Nanobody substitutions against an IS200-like transposase

A phenylalanine on a surface loop marked the site I want to take you through, with lysines and arginines for neighbors. It belonged to our target, a bacterial transposase IS200-like domain-containing protein. All structures and binding effects here were computed, and none was tested experimentally.

Here was the target: MPRANRYFLPDHLWHITHRCHKKEFLLKFAKDRSTWIKWLFEAKKRYGLQVLNYTVTSNHIHLLVHGHEDKDVIPRSLQLVAGRTGQEYNQRKKRKGAFWEDRYHATAVDVDEHLVKCLVYIDMNMVRARVVKHPKEWSHGGYPEIVKPQQRYRIISRDLLKRLLDIDDDLSKVYSGWVQAAVDERTPRQPGWTESVAVGCKVFVEKIKELLGGKACGRRVHEVDKTGSYALKEPVSAYNDVFGGEMGLLRSENRLFWDIYPDI

And here was the starting binder, a nanobody of 119 residues: EVQLVESGGGLVQPGGSLTLSCAASGSISGDDGLAWYRQAPGKKRELVAGIDRDVDTDYMDSVKGRFTISRDNAKNSVYLQMNSLRAEDTAVYYCAAIEDDPGDEKYYWGQGTLVTVSS

Modelled complex:
């Protein structure tokens, strides 16, 4: 009986970012952000994408998803959302050319407190940007749905969130409390969530390093904050050996996305 | 360290016109987004118009055809021509510069200029 090549990591959490092409601010209006959200709902409906959180800014998106046994769910979902958003924008504006950078970035995120930190970090994006004072004021993100679920057009997998966070109580009350604490503390920017291969406790990050094997050669485990959060960083040689051989001095390297799904 | 200073606000009758100006001091890249926002009393700040480089302008639906955003990179300035003004256009108008920052956006805000549309 042949063994399945199962280096695909279906139970992992992925924080995905995708930026507009050439530093353009193509998402600056509500109609364009709403188009992206519409196609995110369609991706959930068509492919079973398990969405935990998201936010749409003026030039990029954040998306937190749970891995699926079907390794193609995430890439097909992102292709649909990105492709349709770009097509509709270009048609409306009579514009030619790419809407998005070629690749998106994906960071593996540990569960438990790291999931909480990542959820809150995503929702605090436009607060850190000084566009709103509280995530409840930003309708193009997941916070409103997490705390007040709608009956129709639901995007957030709230039942999955409750299970992953081990919450039997009112998710809305618990989550709004965590976000309010972050608002009161003015949570700083933490690039590890968007620029790392993995973020979590030391054991988690070391396990990801081990699972990547030679693909992790030259990477280092770093403490992200003083609460015991660690990151598997992308040193100069990180992409050469493992993730498609790409090494960049610049942070435009998005080719890593699906080298983390080793289908061997 | 980018500072934005708005001017041109004032009292105007319905149907009238105003031109808002925003001068930037400090380094603004030609790649940065420039925008006008407004905030009426008791309402949230909302985007009125944006310009991304010289060719990519966009407007909120209620101001399309009445407002025009433009930029002058040589003067490090952005403008909002407001025509056919209505009472609902009354607000404090804010100039914004949006810096391209990997991972997070960075906004620079002006102090605001008051536009009052009243008979």
């Amino acid at each position: 009986m042949p063994r399945a090549n199962r280096y695909f990591l279906p139970d992992h959490l992925w924080h995905i970012t995708h930026r507009c092409h050439k530093k353009e601010f193509l998402l600056k209006f509500a109609k364009d952000r709403s188009t992206w959200i519409k196609w995110l709902f369609e991706a959930k409906k068509r492919y079973g994408l398990q969405v935990l959180n998201y936010t749409v800014t003026s030039n990029h998106i954040h998306l937190l998803v749970h891995g699926h046994e079907d390794k193609d769910v995430i890439p097909r979902s992102l292709q649909l959302v990105a492709g349709r958003t770009g097509q509709e924008y270009n048609q409306r504006k009579k514009r030619k050319g790419a809407f998005w950078e070629d690749r998106y970035h994906a960071t593996a995120v540990d569960v438990d407190e790291h999931l909480v930190k990542c959820l809150v970090y995503i929702d605090m994006n436009m607060v850190r940007a000084r566009v709103v004072k509280h995530p409840k004021e930003w309708s193009h993100g997941g916070y409103p749905e997490i705390v007040k679920p709608q009956q129709r057009y639901r995007i957030i997998s709230r039942d999955l969130l409750k299970r992953l966070l081990d919450i039997d109580d009112d998710l809305s009350k618990v989550y709004s409390g965590w976000v309010q604490a972050a608002v009161d503390e003015r949570t700083p920017r933490q690039p590890g969530w968007t620029e790392s291969v993995a973020v979590g406790c030391k054991v988690f990050v070391e396990k990801i390093k081990e699972l990547l094997g030679g693909k992790a050669c030259g990477r280092r485990v770093h403490e992200v904050d003083k609460t015991g959060s660690y990151a598997l960083k992308e040193p100069v040689s990180a992409y050469n050996d493992v993730f498609g051989g790409e090494m960049g001095l610049l942070r435009s390297e998005n080719r890593l996305f699906w080298d983390i799904y080793p289908d061997i | 360290e980018v500072q934005l200073v708005e001017s041109g606000g004032g009292l105007v009758q319905p149907g009238g016109s105003l031109t808002l100006s925003c001068a930037a001091s400090g380094s603004i890249s030609g790649d940065d987004g420039l925008a006008w926002y407004r905030q009426a009393p008791g309402k949230k700040r909302e985007l009125v118009a944006g310009i991304d480089r010289d060719v990519d302008t966009d407007y909120m639906d209620s101001v399309k055809g009445r407002f025009t955003i433009s930029r002058d990179n040589a003067k490090n300035s952005v403008y909002l021509q407001m025509n056919s003004l209505r009472a609902e256009d009354t607000a404090v108008y804010y100039c914004a510069a949006i810096e391209d920052d990997p991972g997070d956006e960075k906004y620079y805000w002006g102090q605001g200029t008051l536009v009052t549309v009243s008979s």

I number each chain sequentially, without an antibody scheme. That phenylalanine was target Phe25, and it lay against the binder's Asp52 in CDR2 and Ile98 in CDR3. Each round made substitutions in the best design so far, which I call the template, and was compared with it.

Round 1. G103Y, in CDR3, placed below the template in predicted binding. The binder's Gly103 had made a backbone hydrogen bond to target His62. The tyrosine variant had no reliable modeled pose, so I could only infer that the loop needed glycine's small size or its unusual backbone freedom.

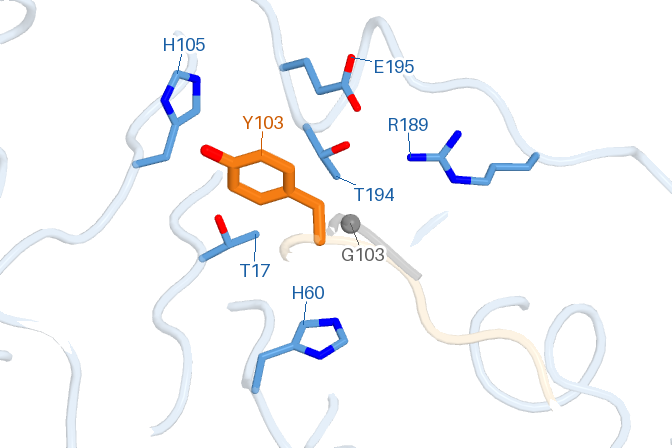
G103Y, with the old side chain in gray, the new in orange, and target Thr17, His60, His105, Arg189, Thr194 and Glu195 in blue. Dashes in these pictures mark polar contacts in a single prediction; a bond that most other predictions lack is treated as absent in the text.

Round 2. If I had to sum up the prediction for D100T, in CDR3, in a word, it would be worse. The binder's Asp100 had formed a salt bridge with target Arg19, hydrogen-bonded to Asn59 and rested against Lys23. Neutral threonine could not supply that salt bridge, a plausible cause, though the variant's placement was too uncertain to inspect.

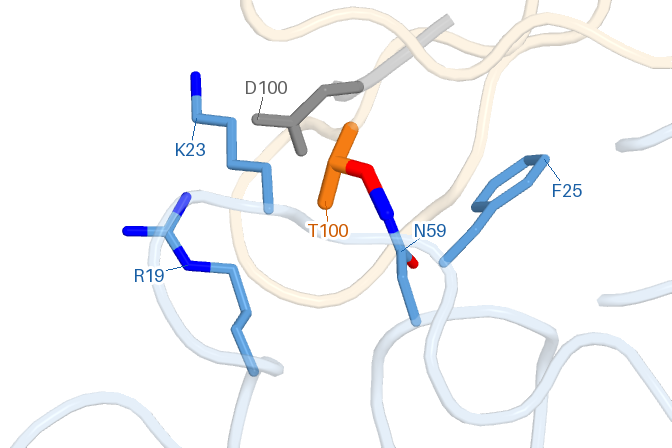
D100T beside target Arg19, Lys23, Phe25 and Asn59.

Round 3. The computed consequence of R53D, in CDR2, was weakened binding. The binder's Arg53 had hydrogen-bonded to the backbone of target Lys22. No trustworthy pose emerged, but an aspartate side chain could not have donated that bond, and it may have added repulsion to an acidic loop already near target Glu24.

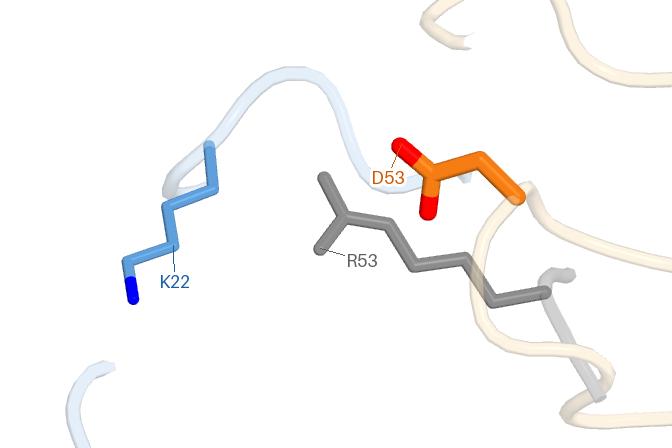
R53D beside target Lys22.

Round 4. D32N, in CDR1, left the modeled binder about as sticky as before. Both side chains only grazed target Phe25. Elsewhere, binder Asp52 gained a salt bridge with target Lys28 and binder Trp109 a hydrogen bond to the backbone of target Ala129, while binder Asp54 approached the like-charged target Glu24. Those effects may have canceled, and the template stayed unchanged.

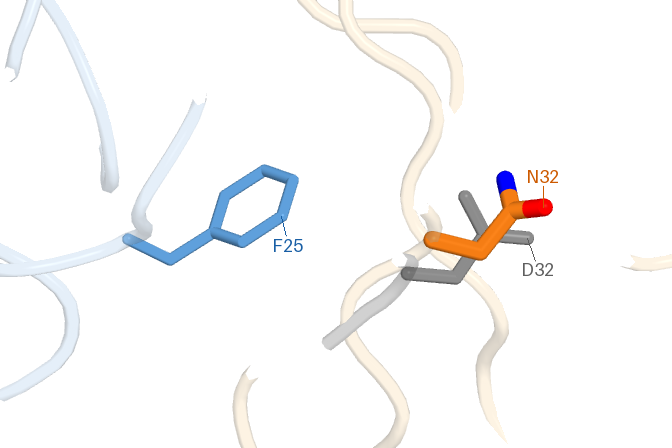
D32N beside target Phe25.

Round 5. In silico, G103F, in CDR3, lowered affinity sharply. With no dependable pose, I could not follow what became of the glycine's backbone bond to target His62. Two aromatic residues had now fared poorly here, suggesting that the trouble lay in bulk or backbone shape more than in tyrosine's hydroxyl.

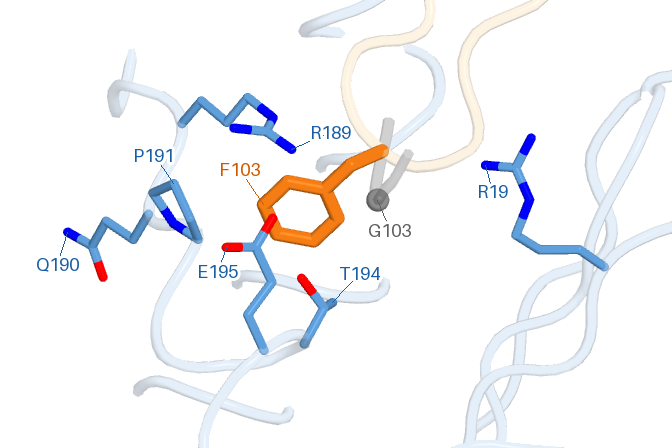
G103F, laid onto the earlier design's pose, with target Arg19, Arg189, Gln190, Pro191, Thr194 and Glu195.

Round 6. Variant R53Y/G103Q, spanning CDR2 and CDR3, showed a large loss in predicted affinity. The original residues had hydrogen-bonded to the target's Lys22 backbone and His62, respectively, and the new contacts could not be established. Both positions had been sensitive on their own, so I could not divide the blame.

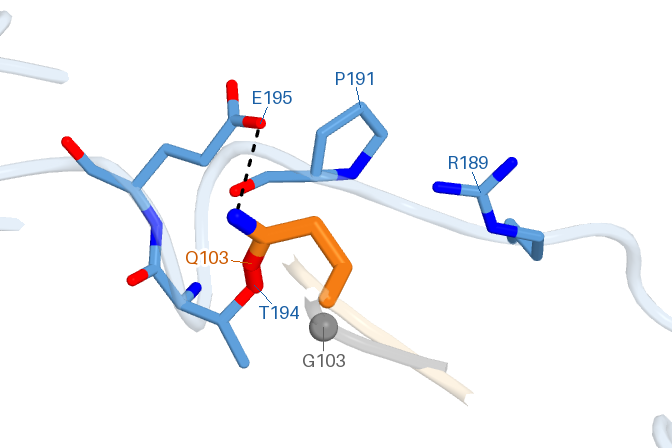
G103Q with target Arg189, Pro191, Thr194 and Glu195.

Round 7. The calculation put Y59F, in CDR2, about level with the template. Either ring merely brushed target Phe29, so the hydroxyl seemed to contribute little. The binder's Glu105 lost a hydrogen bond to the backbone of target Asn59 at no evident cost. The starting design remained the template.

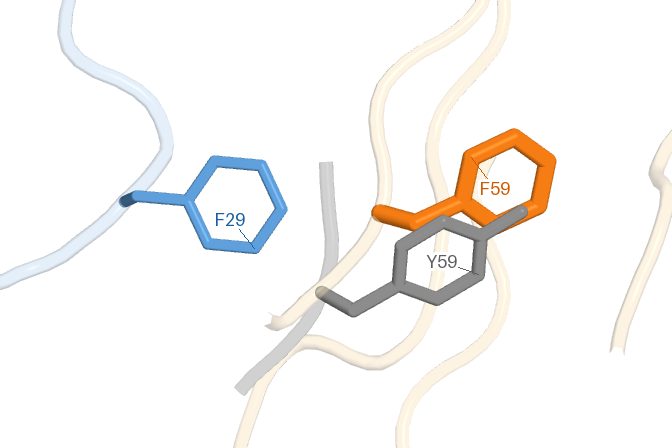
Y59F beside target Phe29.

Round 8. In a word, the prediction for K106M, in CDR3, was better, and by a wide margin. The binder's Lys106 had made no lasting contact, whereas methionine settled against target Ala129 and Arg130. Binder Asp58 also came to rest on target Lys93. My reading was that methionine removed a positive charge near the target's arginines and offered a flexible, nonpolar surface instead. That apparently outweighed binder Asp54 nearing target Glu24 and binder Glu105 losing its bond to the target's Asn59 backbone. This variant became the template.

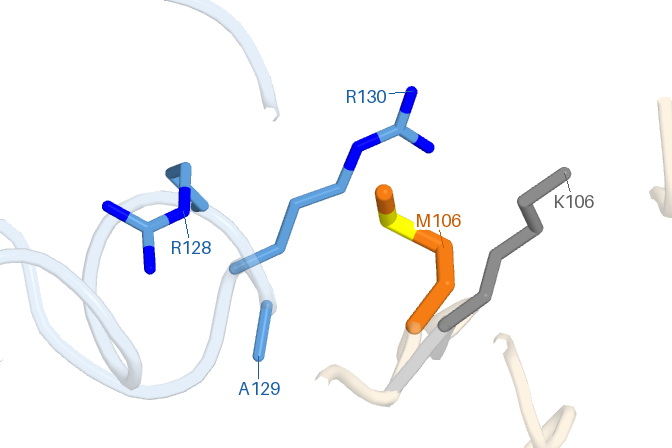
K106M with target Arg128, Ala129 and Arg130.

Round 9. The expected consequence of G33L/P102G, in CDR1 and CDR3, was strengthened binding. Where binder Gly33 had scarcely reached target Phe25, leucine packed against both Phe25 and Lys28. Binder Pro102 had made a backbone hydrogen bond to target Arg189, while glycine only skimmed Arg189 and Glu195. Elsewhere, binder Asp58 gained a salt bridge with target Lys28 and left the like-charged target Asp32, and binder Gly103 gained a backbone bond to target Arg19. Covering the phenylalanine or loosening CDR3 could have helped, but neither was isolated. Both substitutions were carried forward.

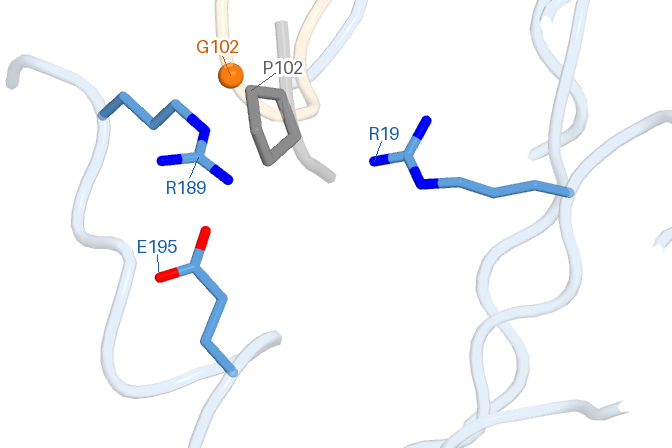
P102G with target Arg19, Arg189 and Glu195.

Round 10. D31W/I98W, in CDR1 and CDR3, rendered the modeled binder far less sticky. Binder Asp31 had lightly touched target Phe25, and Trp31 found no steady partner. Binder Trp98 still lay against Phe25, as isoleucine had, but the binder's Asp100 and Glu105 lost hydrogen bonds to target Asn59. Perhaps the larger ring displaced CDR3, though either substitution could have been responsible. Neither was kept.

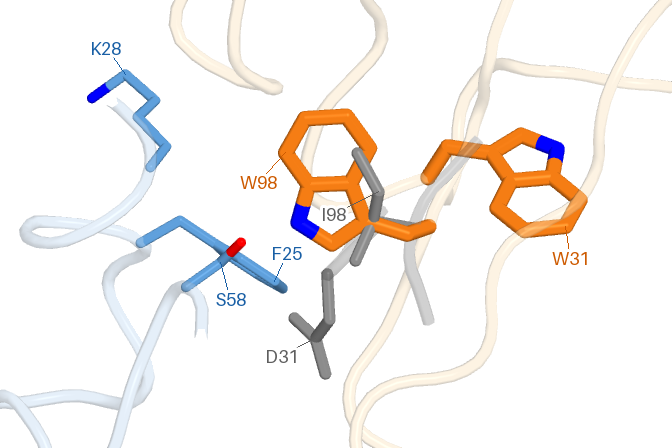
D31W/I98W with target Phe25, Lys28 and Ser58.

Round 11. In silico, D31F/D101P, in CDR1 and CDR3, raised affinity. The contacts explained this poorly: binder Asp31 had only grazed target Phe25, and neither Asp101 nor the new residues held any steady contact. Binder Asp32 now packed against Phe25 and binder Asp56 left target Glu24, but binder Asp104 lost its links to target Asn125 and Arg128. Proline may have stiffened CDR3 in a useful shape, although its share could not be separated. The pair entered the template.

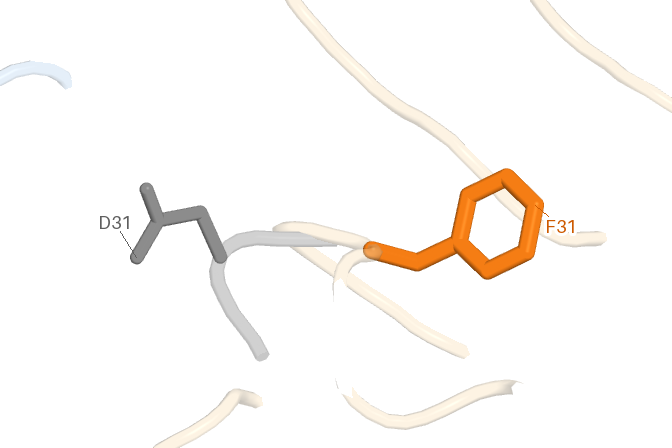
D31F, with the old binder laid onto the new pose and no target residue close enough to draw.

Round 12. Variant Y107T, in CDR3, came out with a loss in computed affinity. The binder's Tyr107 had hydrogen-bonded to target Ser58 and lain across Ala129 and Val131. Threonine kept only the backbone-to-backbone bond with Ala129, and binder Glu105 lost some of its hold on target Phe25, Thr57 and Ser58. Threonine was probably too short to replace a ring that both covered nonpolar surface and delivered a distant hydroxyl. Tyrosine stayed.

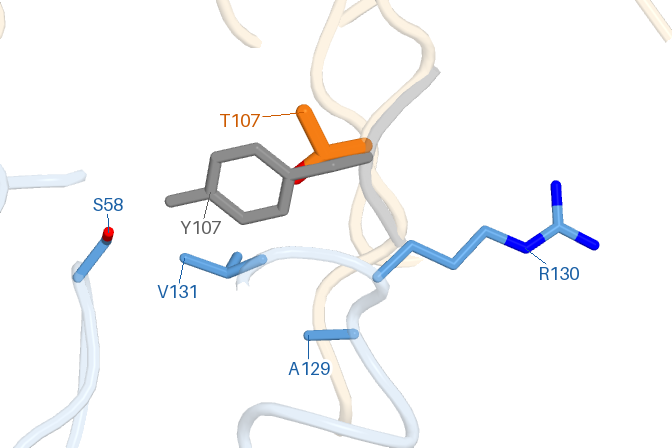
Y107T with target Ser58, Ala129, Arg130 and Val131.

Round 13. D58N, in CDR2, ranked below the template in predicted binding. The binder's Asp58 had formed salt bridges with target Lys28 and Lys93. Asparagine preserved the packing against Lys28 and Phe29 but replaced those bridges with only a hydrogen bond to Lys93, and binder Asp61 lost its bridge to target Arg92. With the shape so nearly conserved, charge was the likely difference. Aspartate stayed.

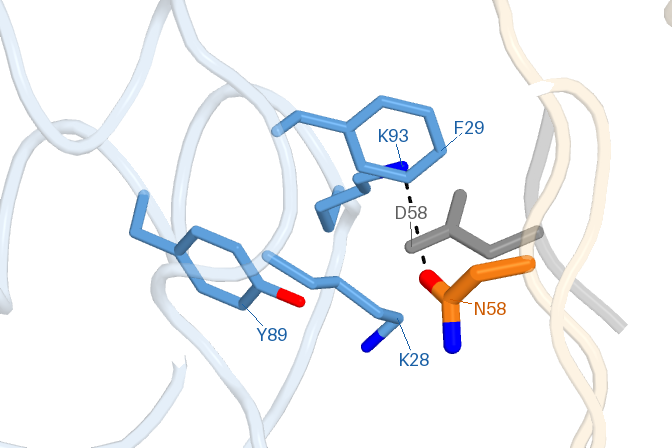
D58N with target Lys28, Phe29, Tyr89 and Lys93.

Round 14. My word for the prediction on Y59L, in CDR2, would be neutral. The binder's Tyr59 had made only glancing contact with target Phe29 and Lys93. Leucine hydrogen-bonded to Lys93 through its backbone. Together with the earlier phenylalanine variant, this suggested that the side chain mattered little, and the template was retained.

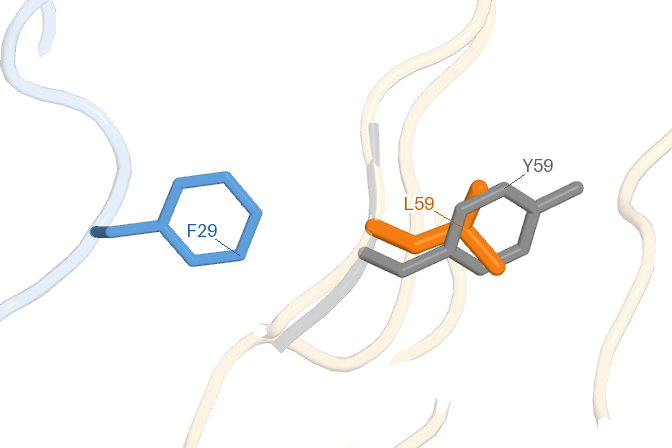
Y59L beside target Phe29.

Round 15. The modeled consequence of D104G/M106Y, both in CDR3, was roughly preserved binding. Binder position 104 exchanged its packing and salt bridge with target Arg189 for a backbone hydrogen bond. Binder Tyr106 leaned on target Arg130, as methionine had, and added a hydrogen bond, while binder Gly103 lost its bond to target Arg19. Both substitutions may have been harmless, or one may have offset the other. Neither was adopted.

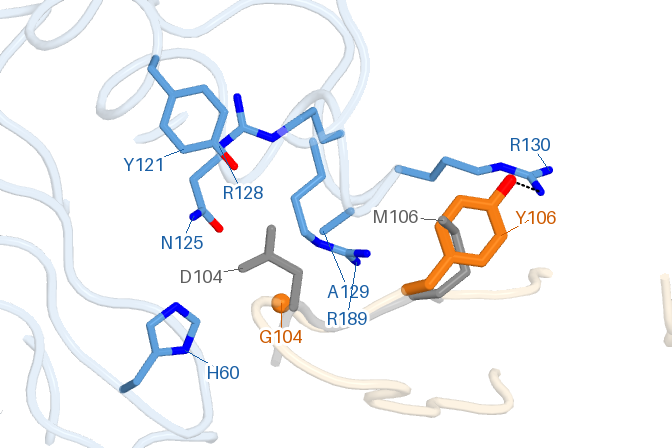
D104G/M106Y with target His60, Tyr121, Asn125, Arg128, Ala129, Arg130 and Arg189.

Round 16. E105N, in CDR3, made the binder neither clearly more nor less sticky in the prediction. The binder's Glu105 had hydrogen-bonded to target Thr57 and Ser58 and nestled against Phe25, Ser58 and Asn59. Asparagine kept the Phe25 contact and bonded to Asn59. Binder Asp104 regained target Asn125 and Arg128, while binder Gly102 lost a backbone bond to target Arg189. The polar network seemed able to rearrange, and the template stood.

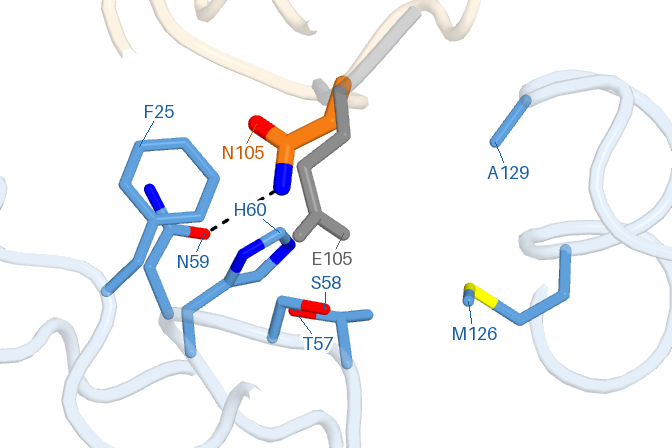
E105N with target Phe25, Thr57, Ser58, Asn59, His60, Met126 and Ala129.

The best design overall came from round 11 and carried D31F/G33L/D101P/P102G/K106M. It was predicted to bind far better than the start, with a confidently modeled interface.

Its sequence was: EVQLVESGGGLVQPGGSLTLSCAASGSISGFDLLAWYRQAPGKKRELVAGIDRDVDTDYMDSVKGRFTISRDNAKNSVYLQMNSLRAEDTAVYYCAAIEDPGGDEMYYWGQGTLVTVSS

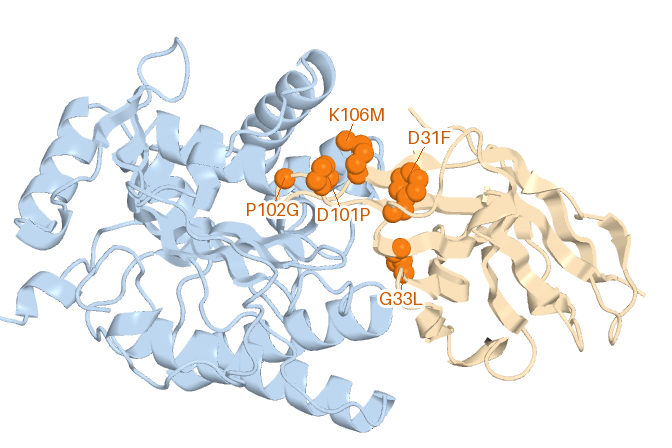
The whole final complex, with the target in pale blue, the binder in pale orange and side chains differing from the start as orange spheres.

So what did this target want from a binder? The predictions favored nonpolar cover for its exposed loops. The binder's Leu33 and Ile98 met target Phe25, and its framework Leu47 and Met60 met target Phe29. Along target Ala129 to Val131, they favored an uncharged side chain able to pack at binder position 106, the clearest single gain, and tyrosine's ring and hydroxyl at 107.

They also favored acids facing specific basic partners: binder Asp58 with target Lys28 and Lys93, and binder Asp100 with target Arg19. Binder Asp61 paired similarly with target Lys31 and Arg92, though it was never varied. Arginine was preferred at binder position 53 and glycine at 103, while 32, 59 and 105 tolerated the replacements tried.

What the predictions argued against, on the binder, was bulk at 103, a lysine at 106, neutralizing 58 or 100, reversing the charge at 53, shortening 107, and introducing tryptophans at 31 and 98 together.